The starting design is a 112-residue nanobody (VHH) against a universal stress protein from Burkholderiales. All structures and binding effects described here are computed, not measured. Numbering runs sequentially along each chain.

Target: MYKRILVPLDGSRFSEEIIPYAAGLAAVHDTDLTFLRVVNTASRKDEAAAYVEQLASAWNARSLCVLAPGDVAQAVLKESDHKPITLLAMTSRGHSGLAEALLGSVAQRVMRDAGGPVLMYHPNGRHDPGHLPVQVNHVMLALDGGTPSETMAGDAARFAQWINADLEVVSVIGSPTAAEIGEASTGEMTSLESSYVRSRAHQLGKQYGVEVNWDTLHGDPAKAITEHVGSRHDIILAMTTRRQDALEAAVLGSVTASCLRTAGVPVLMRLP

Starting design: EVQLVESGGGLVQAGGSLRLSCVASGIDIKLNRVAWYRQPPGNERDWVATINTYNILVADSVKGRFTVSRDNAKNTLYLQMNSLEPEDTATYYCWDKSYVIWGQGTLVTVSS

Modelled complex:
């Protein structure tokens, strides 16, 4: 599937937190793993190059250091085009002021302009990335009460097949109102949703040649998905994003944004 | 089905110009990240230029000589190549990143 995994780094330990996952994904097929450091001033280039070279050596990865005055995000996107089948794997924030916004300015631009799936990780302040690649055994496709695009479901299934992981298809049933209880039981709603989720999981498994599991969850979508992930570290969550027109300030739906913030695992996502 | 078809390749003398076209069907290219790549004889595919909704990106090796544009009404991507050099000899491919599809390619030969 991918010929290269490209990891943009900004010199912060926050940006490094995705590296064990990226290395684990690269290890499955000995995929090219490249660390990218972009600087906007020439005086910083030697120090930045030394940083990324040392880090890449520790992970048996390649390093690139690029000088791009004025637009870090465009430099990242431009580098992703040098090899046509490149997965961008990055953190949602680095040194930028992320306290109020989930995505830093580079991550926002990448999500809008990448044209394909991006692997995104929300750093949680663990500053030891470890020395071991994470073996990802599961890709969880979350059907978040909206209609996920066929593109994202296909992306999740192809990704799971590519890394020899199984595909877990989950859907969240919200709590019924008193009127809904009067018309149908909670057990009947669960049975109907389970039939749809099972059928969809089997379709994806057959179409993409991937092992599938399925489940229905209850309650608030983001909380239910995050609790279903639990303390497992060998999972990548696959979710749809919301595309916005010109003047866009945010690129994620509320459920996807909450899962990225709280699930503690990487999220594979793209604009629909 | 989703398809990309390149055309406009041919033989041209050094210093000349060519305009390549990539006609898309089954997708709407105005919302996609679409690119030109080229494969010189016996070499790997090299990136040439990319256009998406917001930006145009051009490889340093062709800066100032090649431009990319699109005609949304015709669902067509263009590559205008000026001041052609023998090292621009390659098969030129159109690429759509969203659907992970290639066109069949069009050959450009630049003679000295």
């Amino acid at each position: 599937m991918y010929k290269r995994i490209l990891v943009p780094l900004d010199g912060s330990r926050f940006s490094e937190e995705i590296i064990p996952y990226a290395a684990g994904l690269a290890a499955v097929h000995d995929t090219d793993l490249t660390f990218l450091r972009v600087v906007n001033t020439a005086s910083r280039k030697d120090e930045a190059a030394a940083y990324v070279e040392q880090l890449a050596s520790a992970w048996n990865a390649r390093s690139l250091c690029v000088l791009a005055p004025g637009d870090v995000a465009q430099a990242v996107l431009k580098e992703s085009d040098h090899k046509p089948i490149t997965l961008l794997a990055m953190t949602s924030r680095g040194h930028s002021g992320l306290a109020e916004a989930l995505l830093g300015s580079v991550a926002q631009r990448v999500m809008r302009d990448a044209g394909g799936p991006v692997l995104m990780y929300h750093p949680n302040g663990r500053h030891d990335p470890g020395h071991l690649p994470v073996q990802v055994n599961h890709v969880m496709l979350a059907l978040d009460g909206g209609t996920p695009s066929e593109t994202m479901a296909g992306d999740a299934a192809r990704f799971a097949q590519w890394i020899n992981a199984d595909l877990e298809v989950v859907s969240v049933i919200g709590s019924p109102t008193a009127a809904e209880i009067g018309e149908a039981s909670t057990g009947e709603m669960t049975s109907l949703e389970s039939s749809y989720v099972r059928s969809r999981a089997h379709q994806l498994g057959k179409q993409y040649g991937v092992e599938v599991n399925w489940d229905t969850l209850h309650g608030d979508p983001a909380k239910a998905i995050t609790e279903h992930v639990g303390s497992r570290h060998d999972i990548i969550l696959a979710m749809t994003t919301r595309r916005q027109d010109a003047l866009e300030a945010a690129v994620l739906g509320s459920v996807t944004a909450s899962c990225l913030r709280t699930a503690g695992v990487p999220v594979l996502m793209r604009l629909p | 089905e989703v398809q990309l078809v390149e055309s406009g390749g041919g033989l041209v003398q050094a210093g000349g110009s060519l305009r390549l076209s990539c006609v898309a069907s089954g997708i709407d290219i105005k919302l996609n990240r679409v690119a030109w790549y080229r494969q010189p004889p016996g070499n790997e595919r090299d990136w040439v230029a990319t256009i998406n909704t917001y930006n145009i990106l051009v490889a340093d090796s062709v800066k100032g000589r090649f431009t990319v544009s699109r005609d949304n009404a015709k669902n067509t991507l263009y590559l205008q190549m000026n001041s052609l050099e023998p090292e621009d000899t390659a098969t030129y491919y159109c690429w759509d990143k969203s659907y992970v599809i290639w066109g069949q390619g069009t050959l450009v030969t630049v003679s000295s």

The nanobody sits with its framework residues Tyr37, Trp47 and Asp60 against the target's helix from Lys78 to His82 and the loop that follows. Its Arg33, Thr50 and Lys97 converge on the target's Asp81. CDR2 reaches the target's Asp113, while CDR3 lies along Pro84, Ile85 and Gly115. Mutations always refer to the binder, and the best design so far is called the parent sequence.

The first candidate is L31S in CDR1, where Leu31 grazes the target's Arg243. The variant is predicted to bind no differently from the parent sequence and is set aside. Ser31 makes no lasting contact, suggesting that the leucine's touch contributes little.

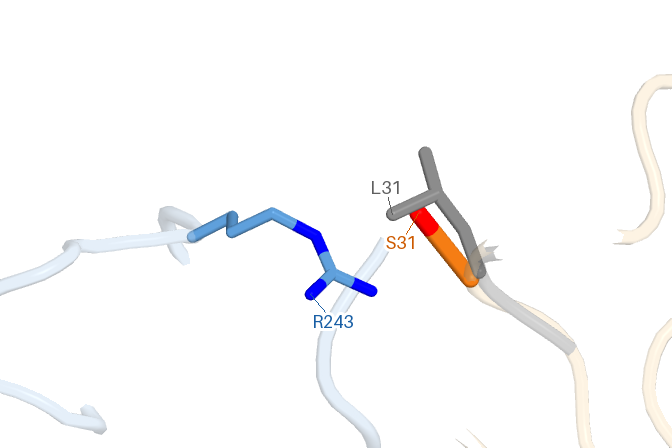
L31S near the target's Arg243, with the old side chain gray, the new one orange and target residues blue. In every panel, a dashed line is a polar contact in that particular model; a bond that most other predictions lack is treated as absent in the text.

V100E changes a CDR3 valine that has no stable contact with the target. Computed binding is weaker, and the mutation is dropped. The variant cannot be placed reliably, but a carboxylate may be unwelcome near the target's nonpolar Met1 and Ile85.

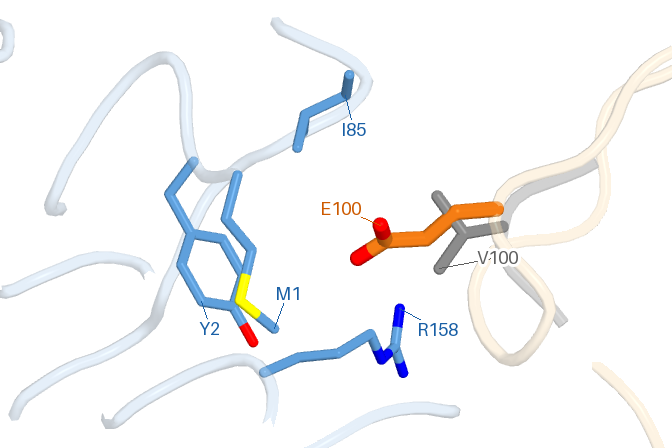
V100E overlaid on the parent pose, with the target's Met1, Tyr2, Ile85 and Arg158.

With T53Y, at a CDR2 threonine that also lacks a steady contact, predicted binding gets worse. The parent sequence stays. No dependable pose emerges, and the contacts do not explain the loss.

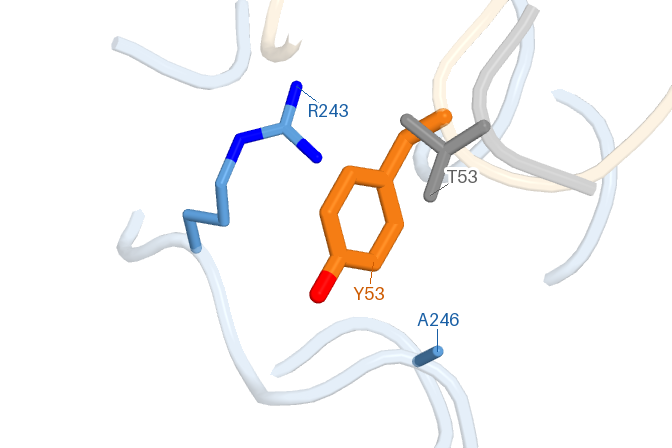
T53Y with the target's Arg243 and Ala246.

T50A+V100D alters Thr50, which hydrogen-bonds to and packs against the target's Asp81, along with Val100. Modelled binding suffers, and the pair is dropped. The pose is uncertain. Alanine cannot keep the hydrogen bond and position 100 again receives an acid, so either could be responsible.

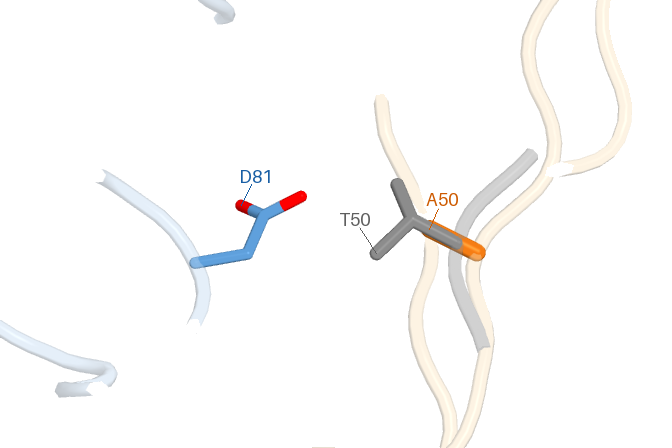
T50A overlaid on the parent pose, with the target's Asp81.

N55S shortens a CDR2 residue that hydrogen-bonds to the target's Asp113. Relative to the parent sequence, it is predicted to bind better, and it is carried forward. Ser55 keeps the bond. A compact hydroxyl may meet the carboxylate more comfortably than the longer amide does.

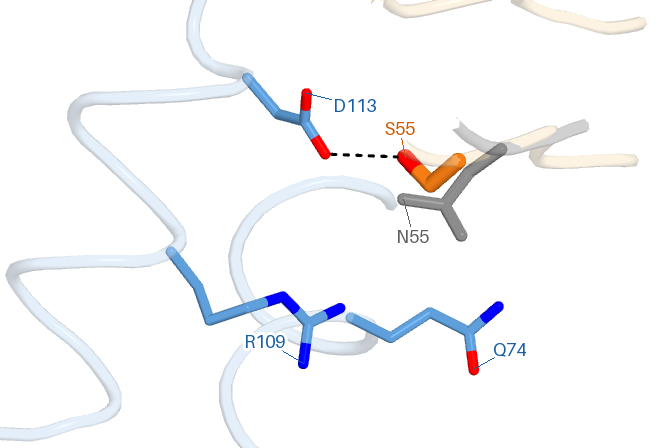
N55S with the target's Gln74, Arg109 and Asp113.

S98N replaces a CDR3 serine that hydrogen-bonds to the backbone of the target's Gly115. Modelling suggests that affinity is simply retained, so Ser98 stays. Asn98 engages Gly115 more extensively and adds a backbone-mediated bond to the target's Arg270, while the binder's Trp95 shifts from Pro84 to Ile85. More contacts need not mean a better prediction.

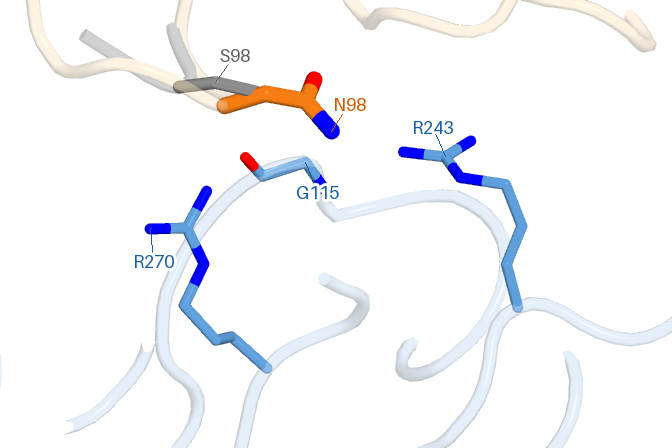
S98N with the target's Gly115, Arg243 and Arg270.

Y54I+K97R changes Tyr54, which rests on the target's Arg112 and Asp113, and Lys97, which in this parent bonds to the Ala114 backbone and lies against Gly115. The variant is a much weaker binder in the prediction and is discarded. It has no reliable pose. Losing the ring or crowding the loop with a guanidinium could each be costly.

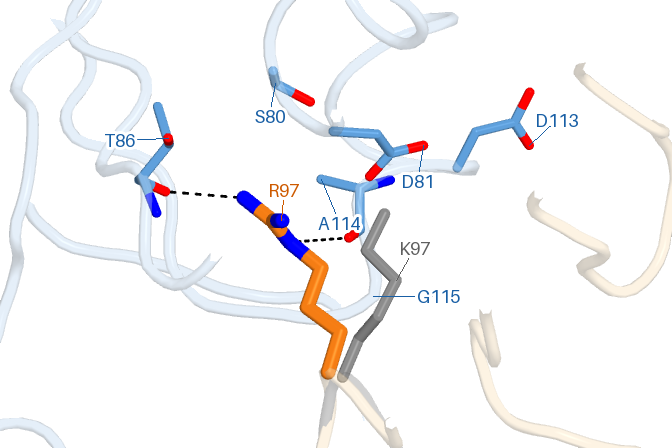
K97R with the target's Ser80, Asp81, Thr86 and Asp113 to Gly115.

In V58I+S98D, the outgoing Val58 brushes the target's Lys78 and Ser98 bonds to the Gly115 backbone. The candidate is expected to bind far less strongly and is not kept. Its placement is uncertain. Aspartate, unlike serine or asparagine, has no side-chain donor to offer a backbone carbonyl, though Ile58 may share the blame.

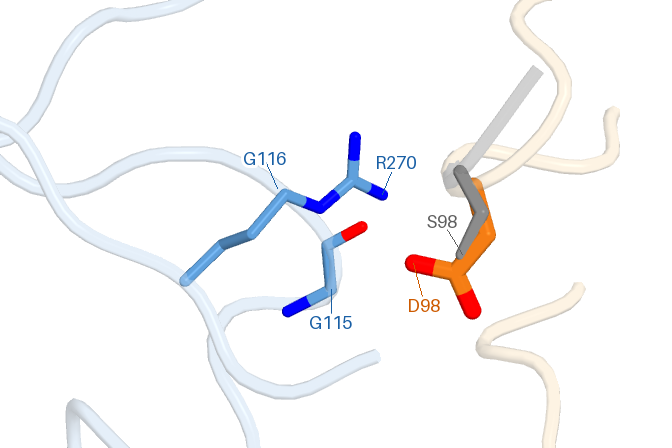
S98D overlaid on the parent pose, with the target's Gly115, Gly116 and Arg270.

R33Y replaces the CDR1 arginine, which lies against the target's Gly115 in this parent and formed a salt bridge with Asp81 at the start. Predicted binding gets much worse, so Arg33 stays. No convincing pose is found. A rigid, neutral ring is probably a poor substitute for a flexible cation near the target's Asp81 and Asp113.

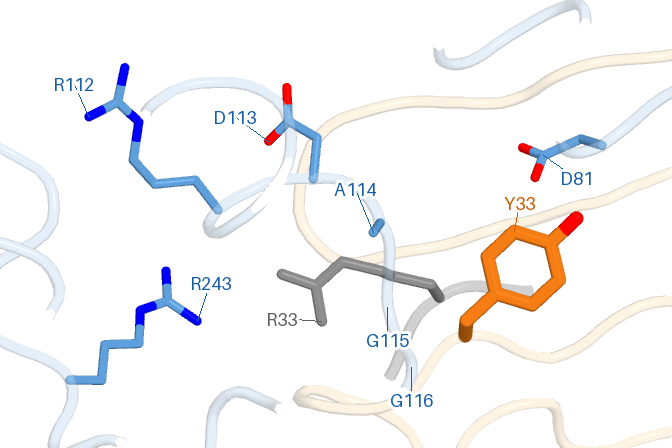
R33Y with the target's Asp81, Arg112 to Gly116 and Arg243.

Y99R+V100F changes neighbors in CDR3: Tyr99 has no persistent contact, and Val100 now packs on the target's Ile85. Computed binding improves, and both mutations enter the parent sequence. Phe100 reaches the target's Met1 and Tyr2, the binder's Trp95 picks up Ile85, and Arg99 only skims the target's Thr151. Added hydrophobic packing is a plausible cause, but neither mutation is tested alone.

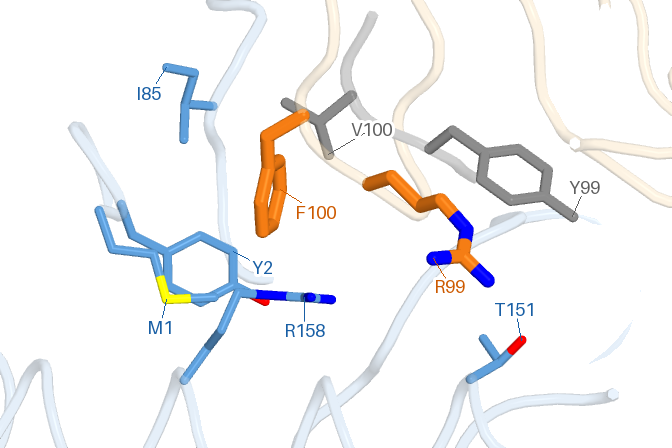
Y99R+V100F with the target's Met1, Tyr2, Ile85, Thr151 and Arg158.

W95Q+F100I replaces two CDR3 aromatics, Trp95 on the target's Pro84 and Ile85, and Phe100 on Met1 and Tyr2. The pair is predicted to bind worse and is dropped. Gln95 and Lys97 bond to the Pro84 backbone, and Ile100 touches Met1, Tyr2 and Ile85. The binder's Arg99 gains a backbone-mediated bond to Arg158 but comes close to the target's Arg270. Charge repulsion or reduced nonpolar surface may outweigh the new bonds.

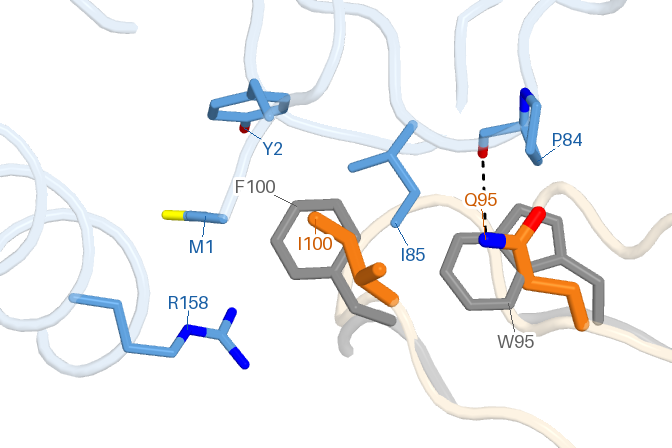
W95Q+F100I with the target's Met1, Tyr2, Pro84, Ile85 and Arg158.

W95I changes only the tryptophan over the target's Pro84 and Ile85. Modelling indicates that the binder retains its affinity, and the parent sequence is unchanged. Ile95 makes no steady contact, so the tryptophan's packing seems dispensable here. This does not settle whether a polar glutamine would be tolerated alone.

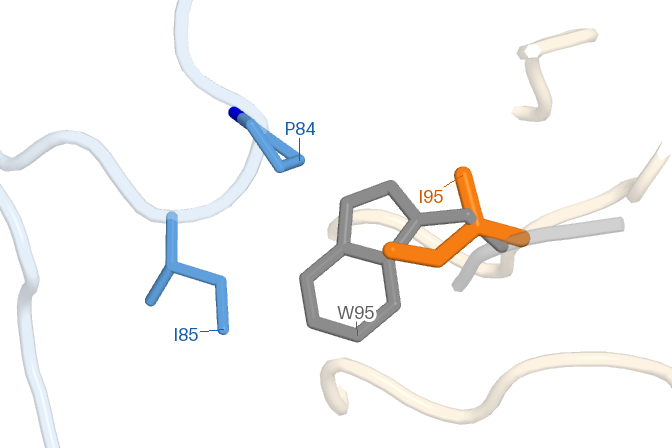
W95I with the target's Pro84 and Ile85.

Y54H swaps the ring that rests on the target's Arg112 and Asp113. The variant is no different in predicted binding, and Tyr54 is kept. His54 hydrogen-bonds to Asp113, and the binder's Ser98 gains a backbone-mediated bond to Arg270. These polar contacts may offset the lost packing.

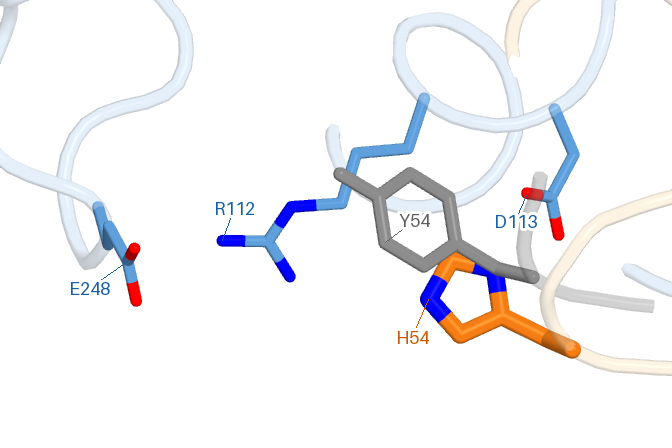
Y54H with the target's Arg112, Asp113 and Glu248.

N52S shortens a CDR2 asparagine that packs against the target's Asp113 and bonds to its backbone. The variant is computed to bind far more strongly and becomes the parent sequence. Ser52 bonds to the Asp113 side chain instead. The binder's Arg33 gains Leu77, Phe100 gains Pro117 and Ser98 gains a bond to Arg270, while Leu57 leaves Leu77 and Ser98 gives up a bond to Gly115. A small donor apparently captures the carboxylate and lets the surrounding interface settle.

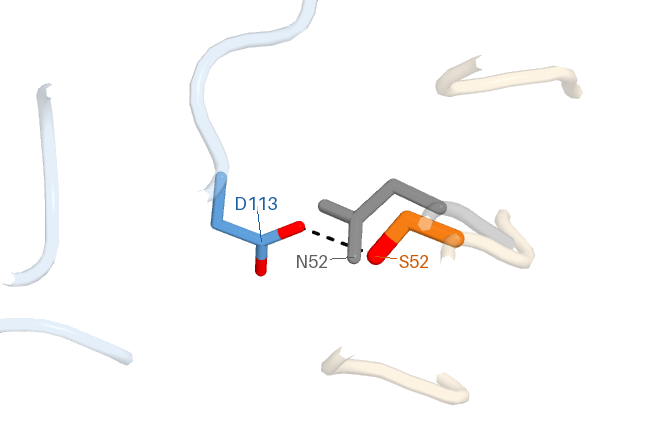
N52S with the target's Asp113.

K97E reverses the charge of the lysine that bonds to the target's Ala114 backbone and packs along Ala114 and Gly115. Predicted binding gets worse, so Lys97 stays. Glu97 retains only the Gly115 contact, while the binder's Trp95 loses Pro84 and Ser98 loses a bond to Arg270. The site probably wants a donor for the backbone carbonyl, and an acid may also be repelled by the target's Asp81.

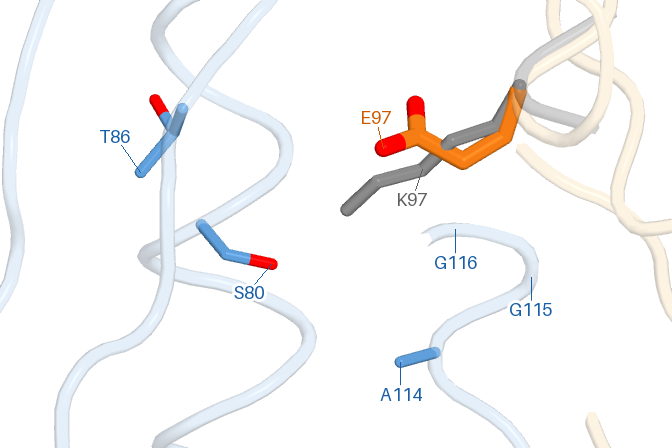
K97E with the target's Ser80, Thr86 and Ala114 to Gly116.

S52V removes the hydroxyl bonded to the target's Asp113. Modelled binding suffers badly, and Ser52 is retained. Val52 hardly meets Asp113, the binder's Arg33 loses both its Asp113 salt bridge and its Leu77 contact, and Thr50 no longer packs on Asp81. Taken with N52S, this suggests that the position needs to be both small and polar.

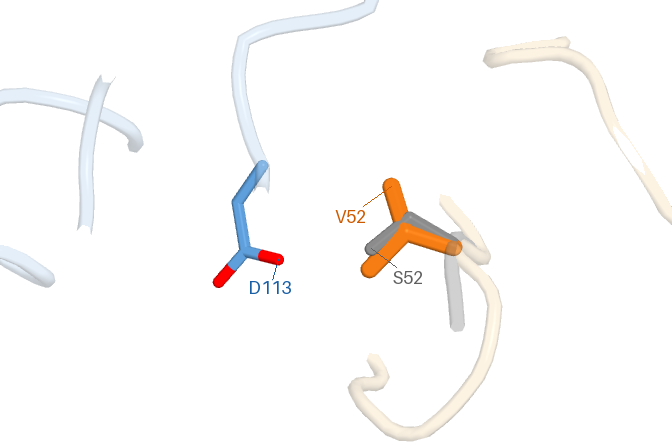
S52V with the target's Asp113.

L31D puts an acid in place of Leu31, which has no steady contact in this parent. It is expected to bind about the same and is not adopted. Asp31 finds no partner despite the target's nearby Arg243, and the binder's Lys97 loses its Ala114 bond without evident cost. As with serine, position 31 appears peripheral.

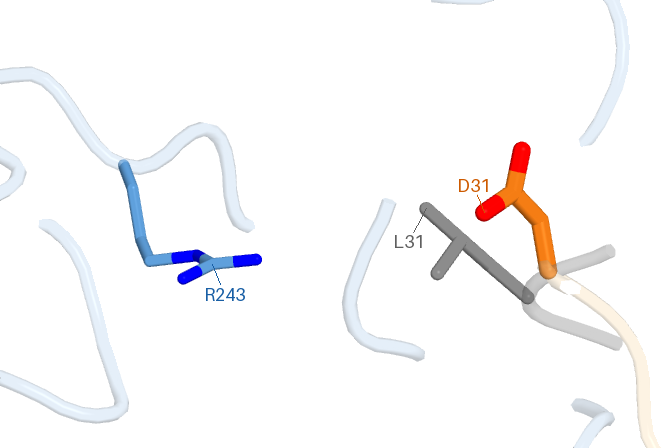
L31D with the target's Arg243.

The best design carries N52S+N55S+Y99R+V100F. It is predicted to bind far better than the start, with a confidently modelled interface.

Final design: EVQLVESGGGLVQAGGSLRLSCVASGIDIKLNRVAWYRQPPGNERDWVATISTYSILVADSVKGRFTVSRDNAKNTLYLQMNSLEPEDTATYYCWDKSRFIWGQGTLVTVSS

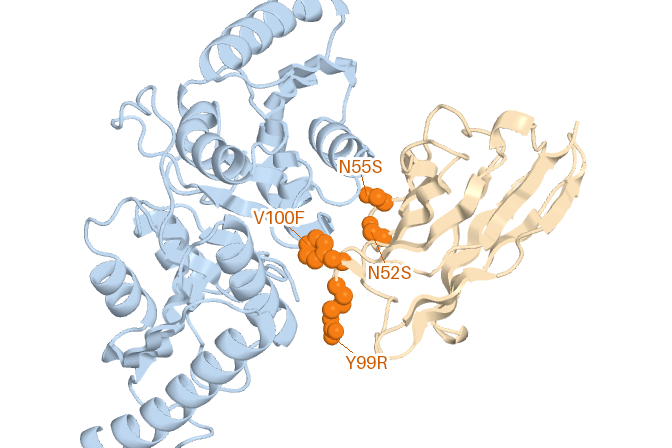
The final complex, target pale blue and binder pale orange, with side chains that differ from the start as orange spheres.

The predictions favor a binder organized around the target's Asp81 and Asp113. Arg33 forms salt bridges with both, Thr50 bonds to Asp81, and small hydroxyls at 52 and 55 bond to Asp113. Along the target's Ala114 and Gly115, they favor lysine at 97 and a neutral polar residue at 98. Phe100, introduced together with Arg99, covers the target's Met1, Tyr2, Ile85 and Pro117. The binder's Tyr37, Trp47, Leu57, Asp60 and Trp102 hold the surface from Gln74 to Pro84, though none is varied.

Positions 31, 54 and 95 tolerate the single substitutions tried. The predictions argue against tyrosine at 33 or 53, valine at 52, and acids at 97 or 100. An acid at 98 is also suspect, although it appears only alongside another mutation.